# Minibinder substitutions at the CPFC face of a DSBA oxidoreductase

A binder at this site on the DSBA oxidoreductase from Haloredivivus sp. had to cover nonpolar groups while satisfying the polar ones around them. The target's C46-P47-F48-C49 motif and nearby valines lay among exposed loop backbone, asparagines and acidic side chains. All structures were computed, and each effect was inferred by comparing modelled interfaces rather than measured.

Target sequence: MPYDVNVGTGSGNVEWDGTEVELDGRPYLGDEDAEVTMVGYEDYFCPFCTGFHNPDFAAENNMNSAFEDILKNHIETGEVKYYFKNFPVVGGERPAEVSECFLEHGDAEAYWSFNYNHYQNSDELQELQQQNPDEYDSVMVSWAEKLDVEIDGFQSCIDNSEQSTTVQNHADEASALGATATPTQFVEGEMIEGAQPYSSFKPVIEDKLAQ

Starting binder, 66 residues: MTKKEVIKKAIEAIEEGDPETMELVSFEVEEYGLNQTAEYLSGEVKPSKRIKSWLLKRLKKLLEEA

Predicted complex (target, then binder):
Amino acid sequence: MPYDVNVGTGSGNVEWDGTEVELDGRPYLGDEDAEVTMVGYEDYFCPFCTGFHNPDFAAENNMNSAFEDILKNHIETGEVKYYFKNFPVVGGERPAEVSECFLEHGDAEAYWSFNYNHYQNSDELQELQQQNPDEYDSVMVSWAEKLDVEIDGFQSCIDNSEQSTTVQNHADEASALGATATPTQFVEGEMIEGAQPYSSFKPVIEDKLAQ
Amino acid sequence: MTKKEVIKKAIEAIEEGDPETMELVSFEVEEYGLNQTAEYLSGEVKPSKRIKSWLLKRLKKLLEEA
């Protein structure tokens, strides 16, 4: 588990602007009783999503990176409970499905380990998936083995695209909330679209905490 | 100008790579909410091969939908 925070699964849903956001059973980072809920809709192969989660990639490409600051200043402090949901807009469908297989046949810690490691290696993994999809899948099974995921179930899950409907439901939810780009974050229903700097998130989070 | 025409213009500008054309088109695409494409065209983000390729694929998908 690469994040030094509490991990759990959500209980119940929220409604933002008339759209039900499904959080029941969804993996989160932070405290169960955090006052502010943050939900990200992202694509594992989007370079702007990579930059958002990977400060070294962001610096190399002159992009904004806010996630580590949000983690340190708001998630580790118990103020924010953070969810990641899938919004594959270009090429990210396969890693999105694989992530849900890690959750289904592993646990929330396996899910977050995949999420972190995938963004840390996203250039290499994107090239691999494009040039040799079978090898990409083999690497994912190897990750599942190291994380003590139930392998027969995981293999069947990725081979049969068993999570394709889950991924589509997340993408439909993102669209219903008004997202058109990745990454997009919702902070208690307030949309912050694109890979914005931490300075865009801090005042929104603080405002929601004061409510 | 239509959304289709703006997207076609953006694809051409990215493929040609002329900085003056890219700067002008960056303002046009921003008007249609294509902010990440605008950041690439204006030079706010580094014009790497990965970002270029991803944006071209995104724009081509949007063109089919427009």

Each mutant was built from and compared with the working design, the best binder up to that point. Substitutions always refer to the binder.

## Helix 4 and its approach

The first mutant combined R50M and R58L in helix 4. R50 had formed a salt bridge with target D123 and hydrogen bonds to F45, T50, S122 and Q126, while R58 lay against target V89 and V90 and bonded to the T180 backbone. With these substitutions, predicted binding came out far weaker. M50 retained only packing against target F57 and D123, and L58 scarcely reached the surface. Neither side chain can donate a hydrogen bond, which probably mattered at such polar positions.

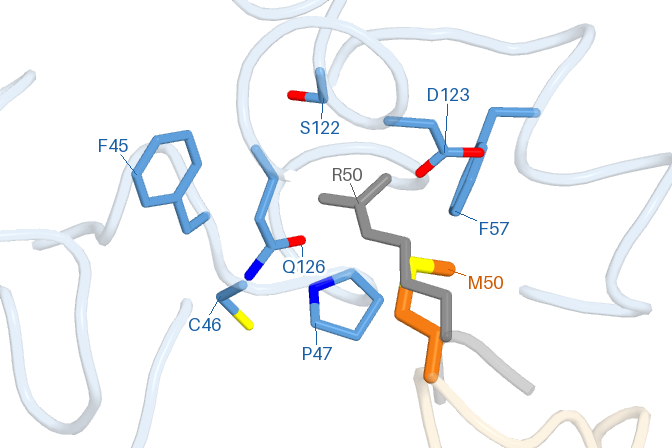
R50M near target F45, F57, S122, D123 and Q126, with the old side chain gray, the new one orange and target residues blue. Here and below, any dashes link polar atoms that lie close in one sampled model; the text goes by what most predictions agree on, which may be fewer bonds.

S48G and K57Y replaced a loop serine bonded to target N61 and a helix 4 lysine resting on target V90. For this mutant, the modelled association was strongly disfavored. It could not be placed reliably, so its contacts were unknown. Glycine may have loosened the loop, or tyrosine may have fitted poorly.

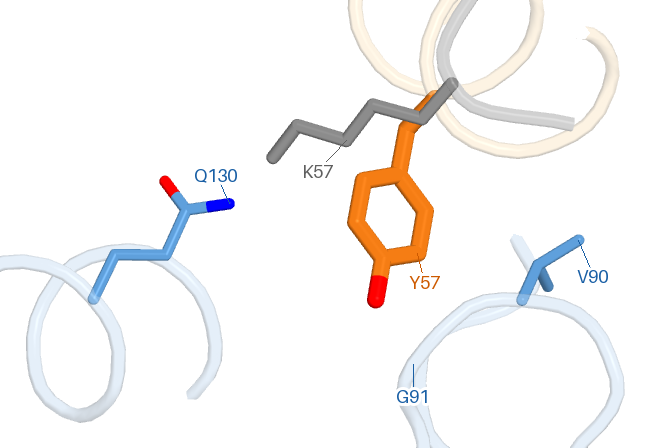
K57Y beside target V90, G91 and Q130.

R50K and W54R altered the arginine at target D123 and the tryptophan covering target C46, P47, F48, V89 and V90. The prediction was a large regression, with no dependable binding geometry. Lysine offers fewer hydrogen-bond donors than arginine, and W54R brought a charge to a nonpolar patch; either could have been responsible.

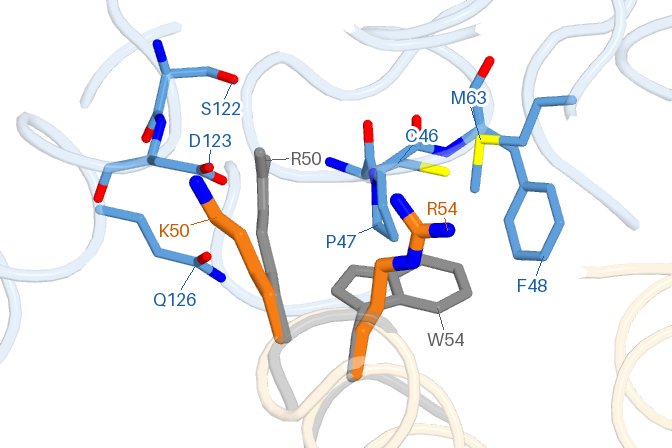
R50K and W54R, overlaid on the working design's pose, with target C46, P47, F48, D123 and Q126.

E39R changed a helix 3 residue that grazed target F48, and S48A changed the serine bonded to target N61. Carrying both, the binder formed a weaker predicted interaction. R39 only brushed target N64 and A195, and A48 could not hydrogen-bond to N61 through its side chain. Loss of the hydroxyl was a plausible cause, though it was not isolated.

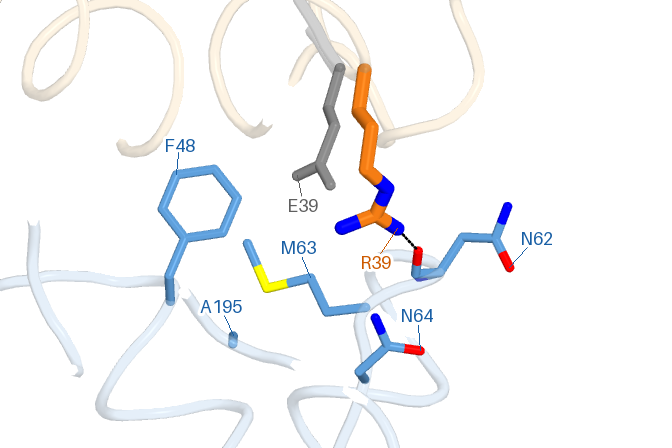
E39R near target F48, N64 and A195.

I14M affected a helix 1 position with no persistent target contact, and R58Y replaced the arginine beside target V89, V90 and T180. Predicted binding rose, and this mutant became the working design. Y58 kept the bond to the T180 backbone and lay against target V89 and A181, while binder Q36 and V45 gained contacts. A ring with a polar tip appeared to suit this mixed surface, although M14 may have contributed indirectly.

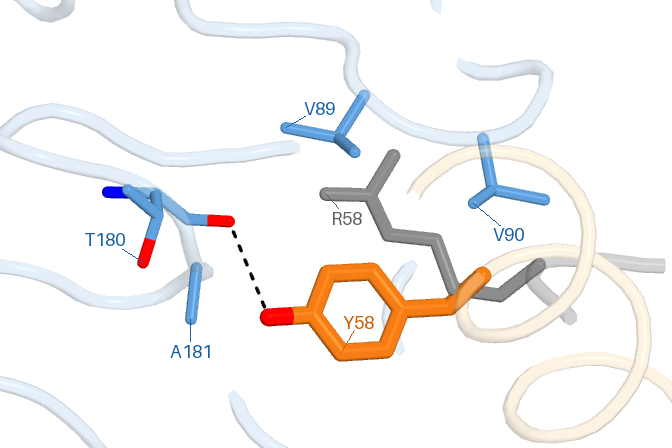
R58Y among target V89, V90, T180 and A181.

The next pair, R50H and Y58S, exchanged the arginine paired with target D123 and the new tyrosine at T180. Relative to the working design, expected affinity was sharply lowered. H50 hydrogen-bonded to target D123 and Q126 but formed no salt bridge, and S58 made only glancing contact with the valines. Both replacements were probably too short to reproduce the earlier interactions.

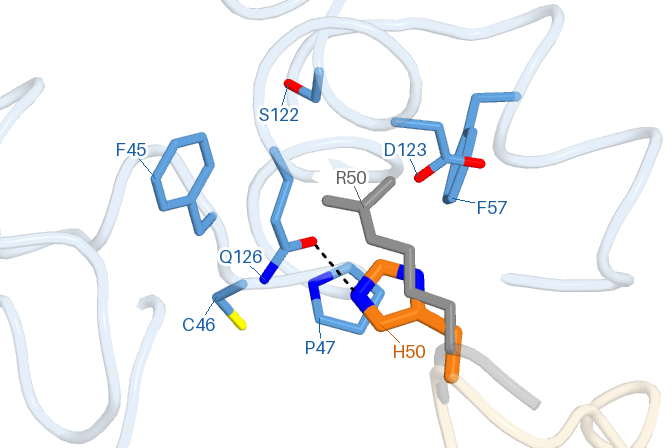
R50H near target P47, S122, D123 and Q126.

W54Y replaced the indole over target C46, P47, F48 and V90, while Y58R returned arginine to the position beside V89 and A181. With this pair, computed binding came out much weaker. Y54 covered the same residues and bonded to target T182, and R58 still reached the T180 backbone. However, the A181 contact disappeared, as did the recent gains at binder Q36 and V45. Losing Y58 may have explained part of the decline, but the effect of Y54 could not be separated.

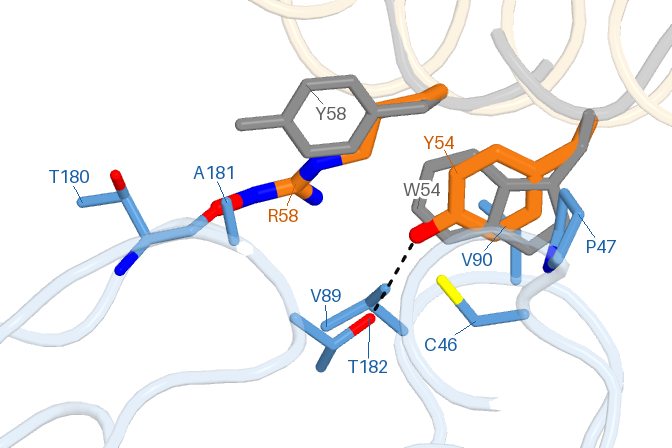
W54Y and Y58R with target C46, P47, V89, V90, T180 and T182.

W54E and K57P changed the same tryptophan and the lysine against target V90. For the binder carrying them, predicted association was heavily disfavored, and no credible placement emerged. Glutamate would be costly to bury against nonpolar groups, and proline would be expected to disrupt helix 4.

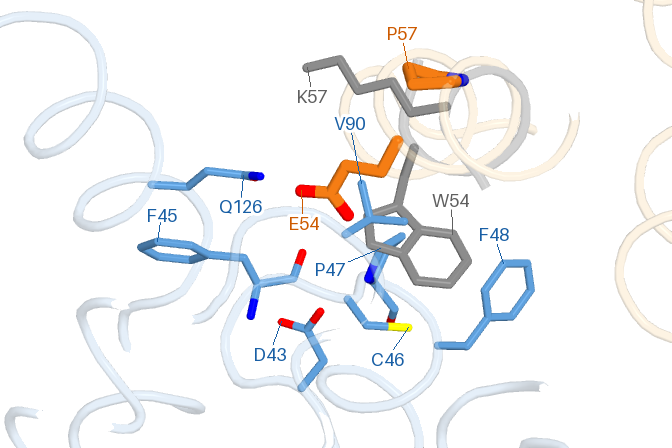
W54E and K57P, overlaid on the working design's pose, with target C46, P47, F48 and V90.

## Helix 3 and the surrounding contacts

N35F and Q36N changed adjacent residues in helix 3. N35 had no regular partner, whereas Q36 touched target F48 and G194 and bonded to the T182 and A195 backbones. The prediction was an improvement, and both substitutions were carried forward. F35 spread over target G194, A195 and Q196, and the shorter N36 preserved the backbone bonds. The newly covered surface probably outweighed the loss of binder R50's contacts with target F45, P47 and T50.

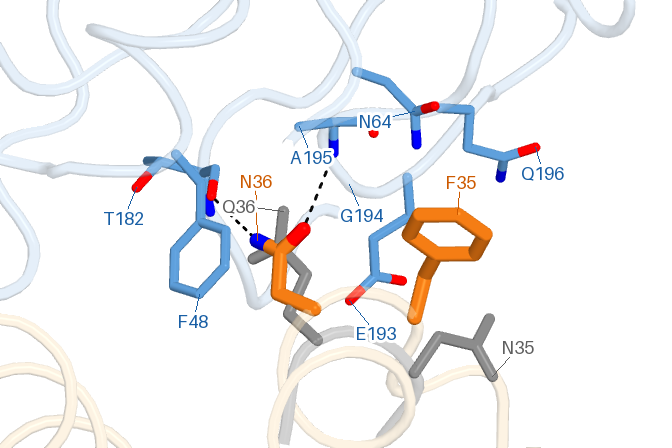
N35F and Q36N with target F48, T182, G194, A195 and Q196.

F35H and W54H put histidine in place of the rings over target G194–Q196 and C46–F48, respectively. This mutant formed a weaker modelled interaction than the working design. H35 touched only target Q196, whereas H54 kept the tryptophan's packing partners but lost its bond to the V90 backbone. The reduced coverage at position 35 seemed the likelier cause.

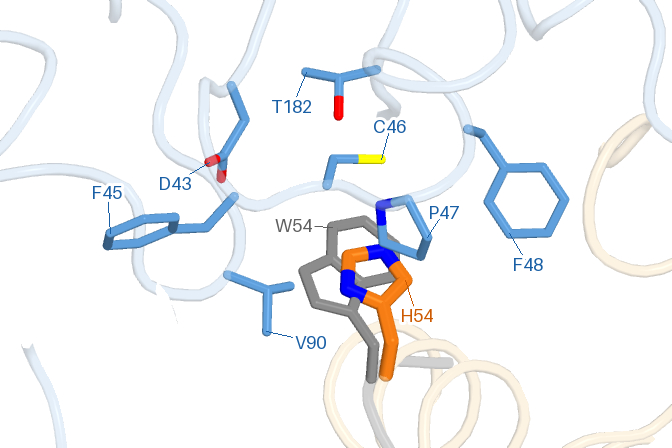
W54H beside target C46, P47, F48 and V90.

F35M replaced the same phenylalanine, and K61R replaced a helix 4 lysine bonded to the target V89 backbone. Given these changes, predicted binding dropped. M35 left the G194–Q196 surface and merely skimmed target E193. R61 kept the backbone bond and added packing against V89, which binder Y58 lost. The result suggested that a flexible chain covered the loop less well than a flat ring, although R61 was not cleared of a role.

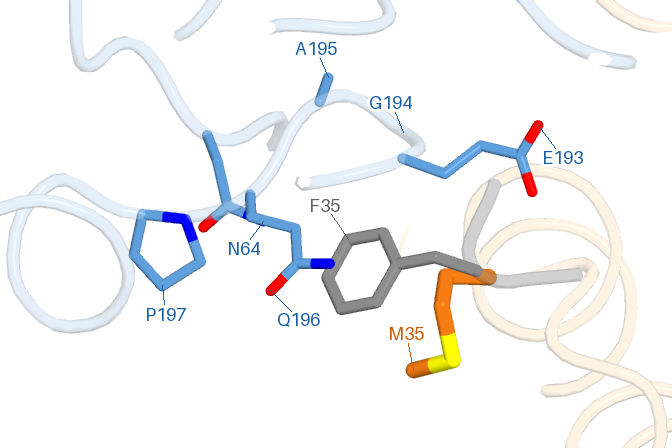
F35M near target E193, G194, A195 and Q196.

In the next mutant, N36F replaced the asparagine bonded to the target T182 and A195 backbones, and V45H replaced a loop valine against target M63. Expected affinity was greatly lowered, and the complex had no well-defined arrangement. Phenylalanine could not have supplied the amide's hydrogen bonds, and either ring may have crowded the interface.

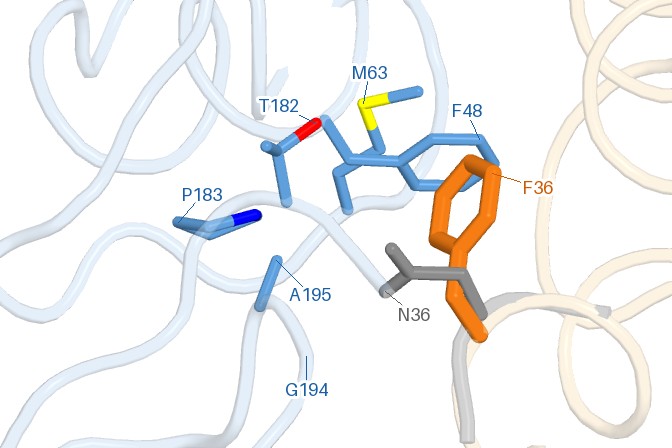
N36F, overlaid on the working design's pose, with target F48, T182, G194 and A195.

## The connecting loop and the ends of helix 4

K46D changed a loop lysine that lay against target N61 and shared a backbone hydrogen bond with it; K61Q changed the lysine at target V89. With both, predicted binding came out far weaker. D46 made no lasting contact, and binder V45 and Y58 lost packing against target M63 and V89, respectively. Q61 retained its hydrogen bond. Repulsion between D46 and nearby target E60 may have displaced the loop, and both substitutions removed positive charge facing an acidic protein.

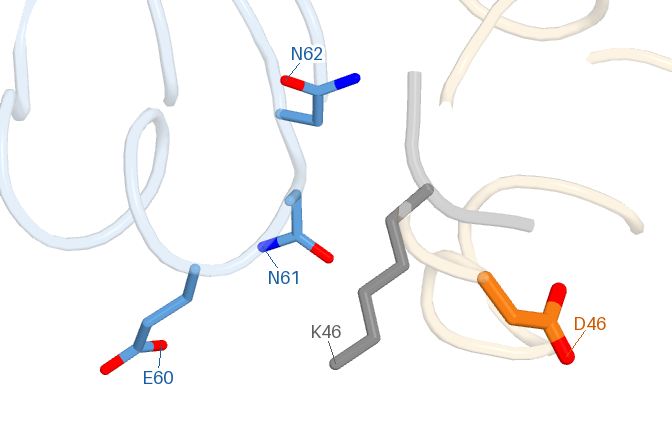
K46D near target E60, N61 and N62.

I51L altered the helix 4 residue seated among target P47, F48, N61 and M63, and K61E altered the lysine at V89. The computed association was strongly disfavored, and the binder's position was uncertain. Leucine's different branching may have fitted poorly, while glutamate could not have donated lysine's hydrogen bond to the backbone.

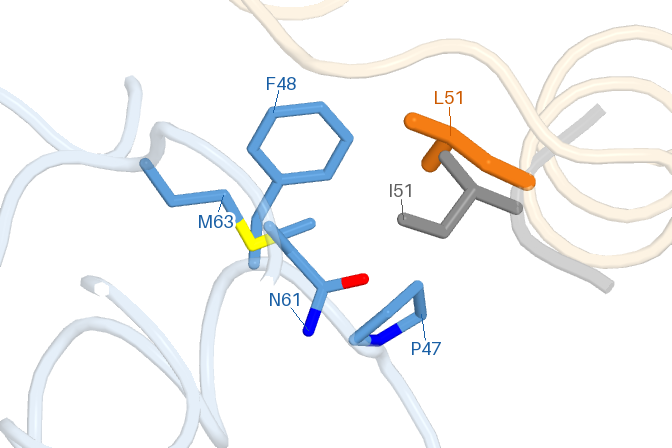
I51L among target P47, F48, N61 and M63.

K3L and E44K replaced a helix 1 lysine and a loop glutamate that made only marginal contact with target T180 and N62, respectively. The prediction was an improvement, making this the working design. L3 had no consistent partner, but K44 hydrogen-bonded to target N64 and the N62 backbone. These bonds, with a charge better suited to the acidic target, made E44K the more probable contributor.

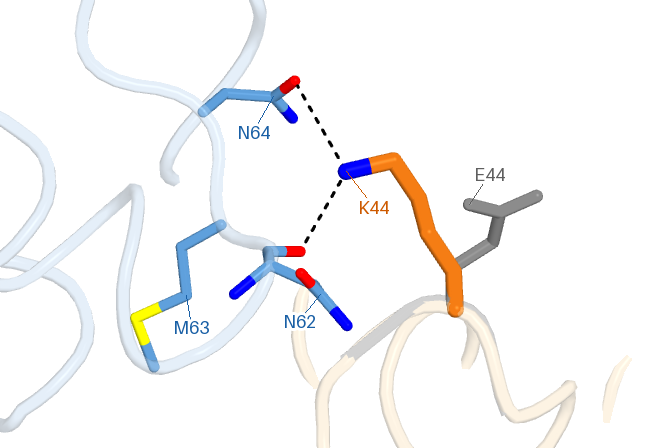
E44K beside target N62, M63 and N64.

## Position 54 and helix 2

T21K changed a helix 2 residue without sustained target contact, and W54H again replaced the tryptophan over target C46–F48 and V90. The resulting interaction was predicted to roughly match that of the working design, which was kept. K21 remained unengaged and H54 preserved the packing, although the bonds from binder positions 54 and 58 to the target V90 and T180 backbones were lost. A smaller ring was apparently tolerated.

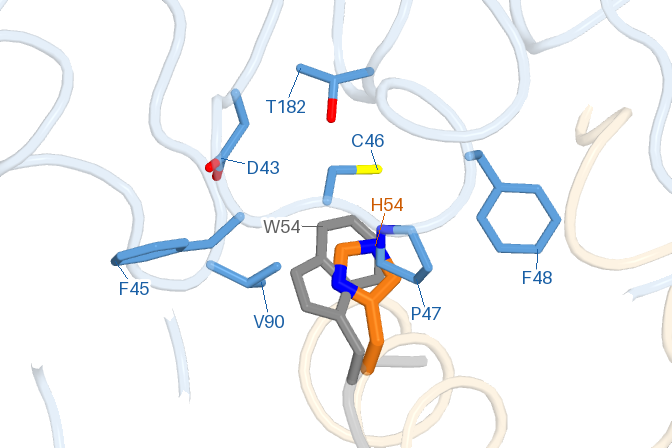
W54H with target C46, P47, F48, V90 and T182.

V29A, at another helix 2 position without a regular target partner, was paired with the same W54H substitution over C46–F48. Predicted binding stayed about level, and neither change was adopted. A29 gained no steady contact, H54 packed as before, and the same backbone bonds were absent. This repeat supported the inference that F35H had caused the decline in the earlier double-histidine mutant.

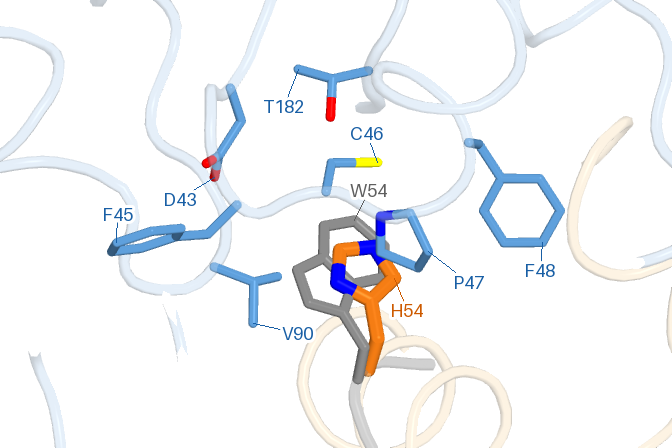
W54H near target F45, C46, P47, F48 and V90.

## The interface as a whole

The best design carried K3L, I14M, N35F, Q36N, E44K and R58Y. Its interface was modelled with confidence, and its predicted binding was far stronger than that of the starting binder.

Final binder: MTLKEVIKKAIEAMEEGDPETMELVSFEVEEYGLFNTAEYLSGKVKPSKRIKSWLLKYLKKLLEEA

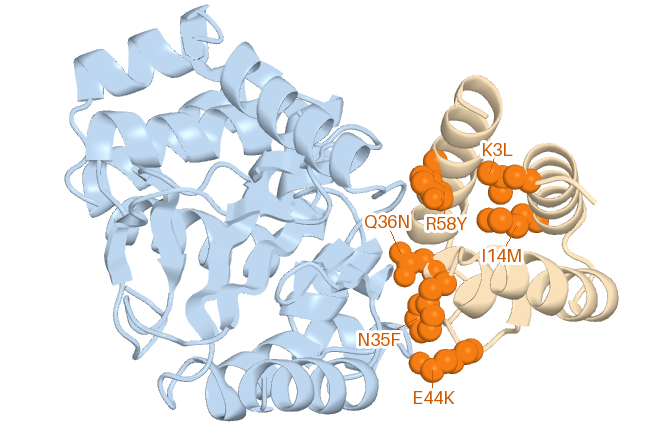
The final complex, with the target pale blue, the binder pale orange and side chains that differ from the start shown as orange spheres.

Because substitutions came in pairs, preferences at individual positions remained inferences. At the center, the predictions favored binder I51 and a ring at position 54 over target P47 and F48, supported by V45 and L55. Tryptophan and histidine both served at 54, whereas the tyrosine mutant fared poorly despite similar contacts. On the flanks, they favored phenylalanine at 35 across target E193–Q196, tyrosine at 58 beside T180 and A181, and an amide at 36 for the T182 and A195 backbones.

Around the rim, the favored binder residues were R50 at target D123, K44 and K46 along N61–N64, K57 against V90 and K61 at the V89 backbone, with serine retained at 48. The predictions argued against charged residues at 54, acidic residues at 46 or 61, proline within helix 4, a bulky ring at 36, and replacing R50 or Y58 with shorter side chains.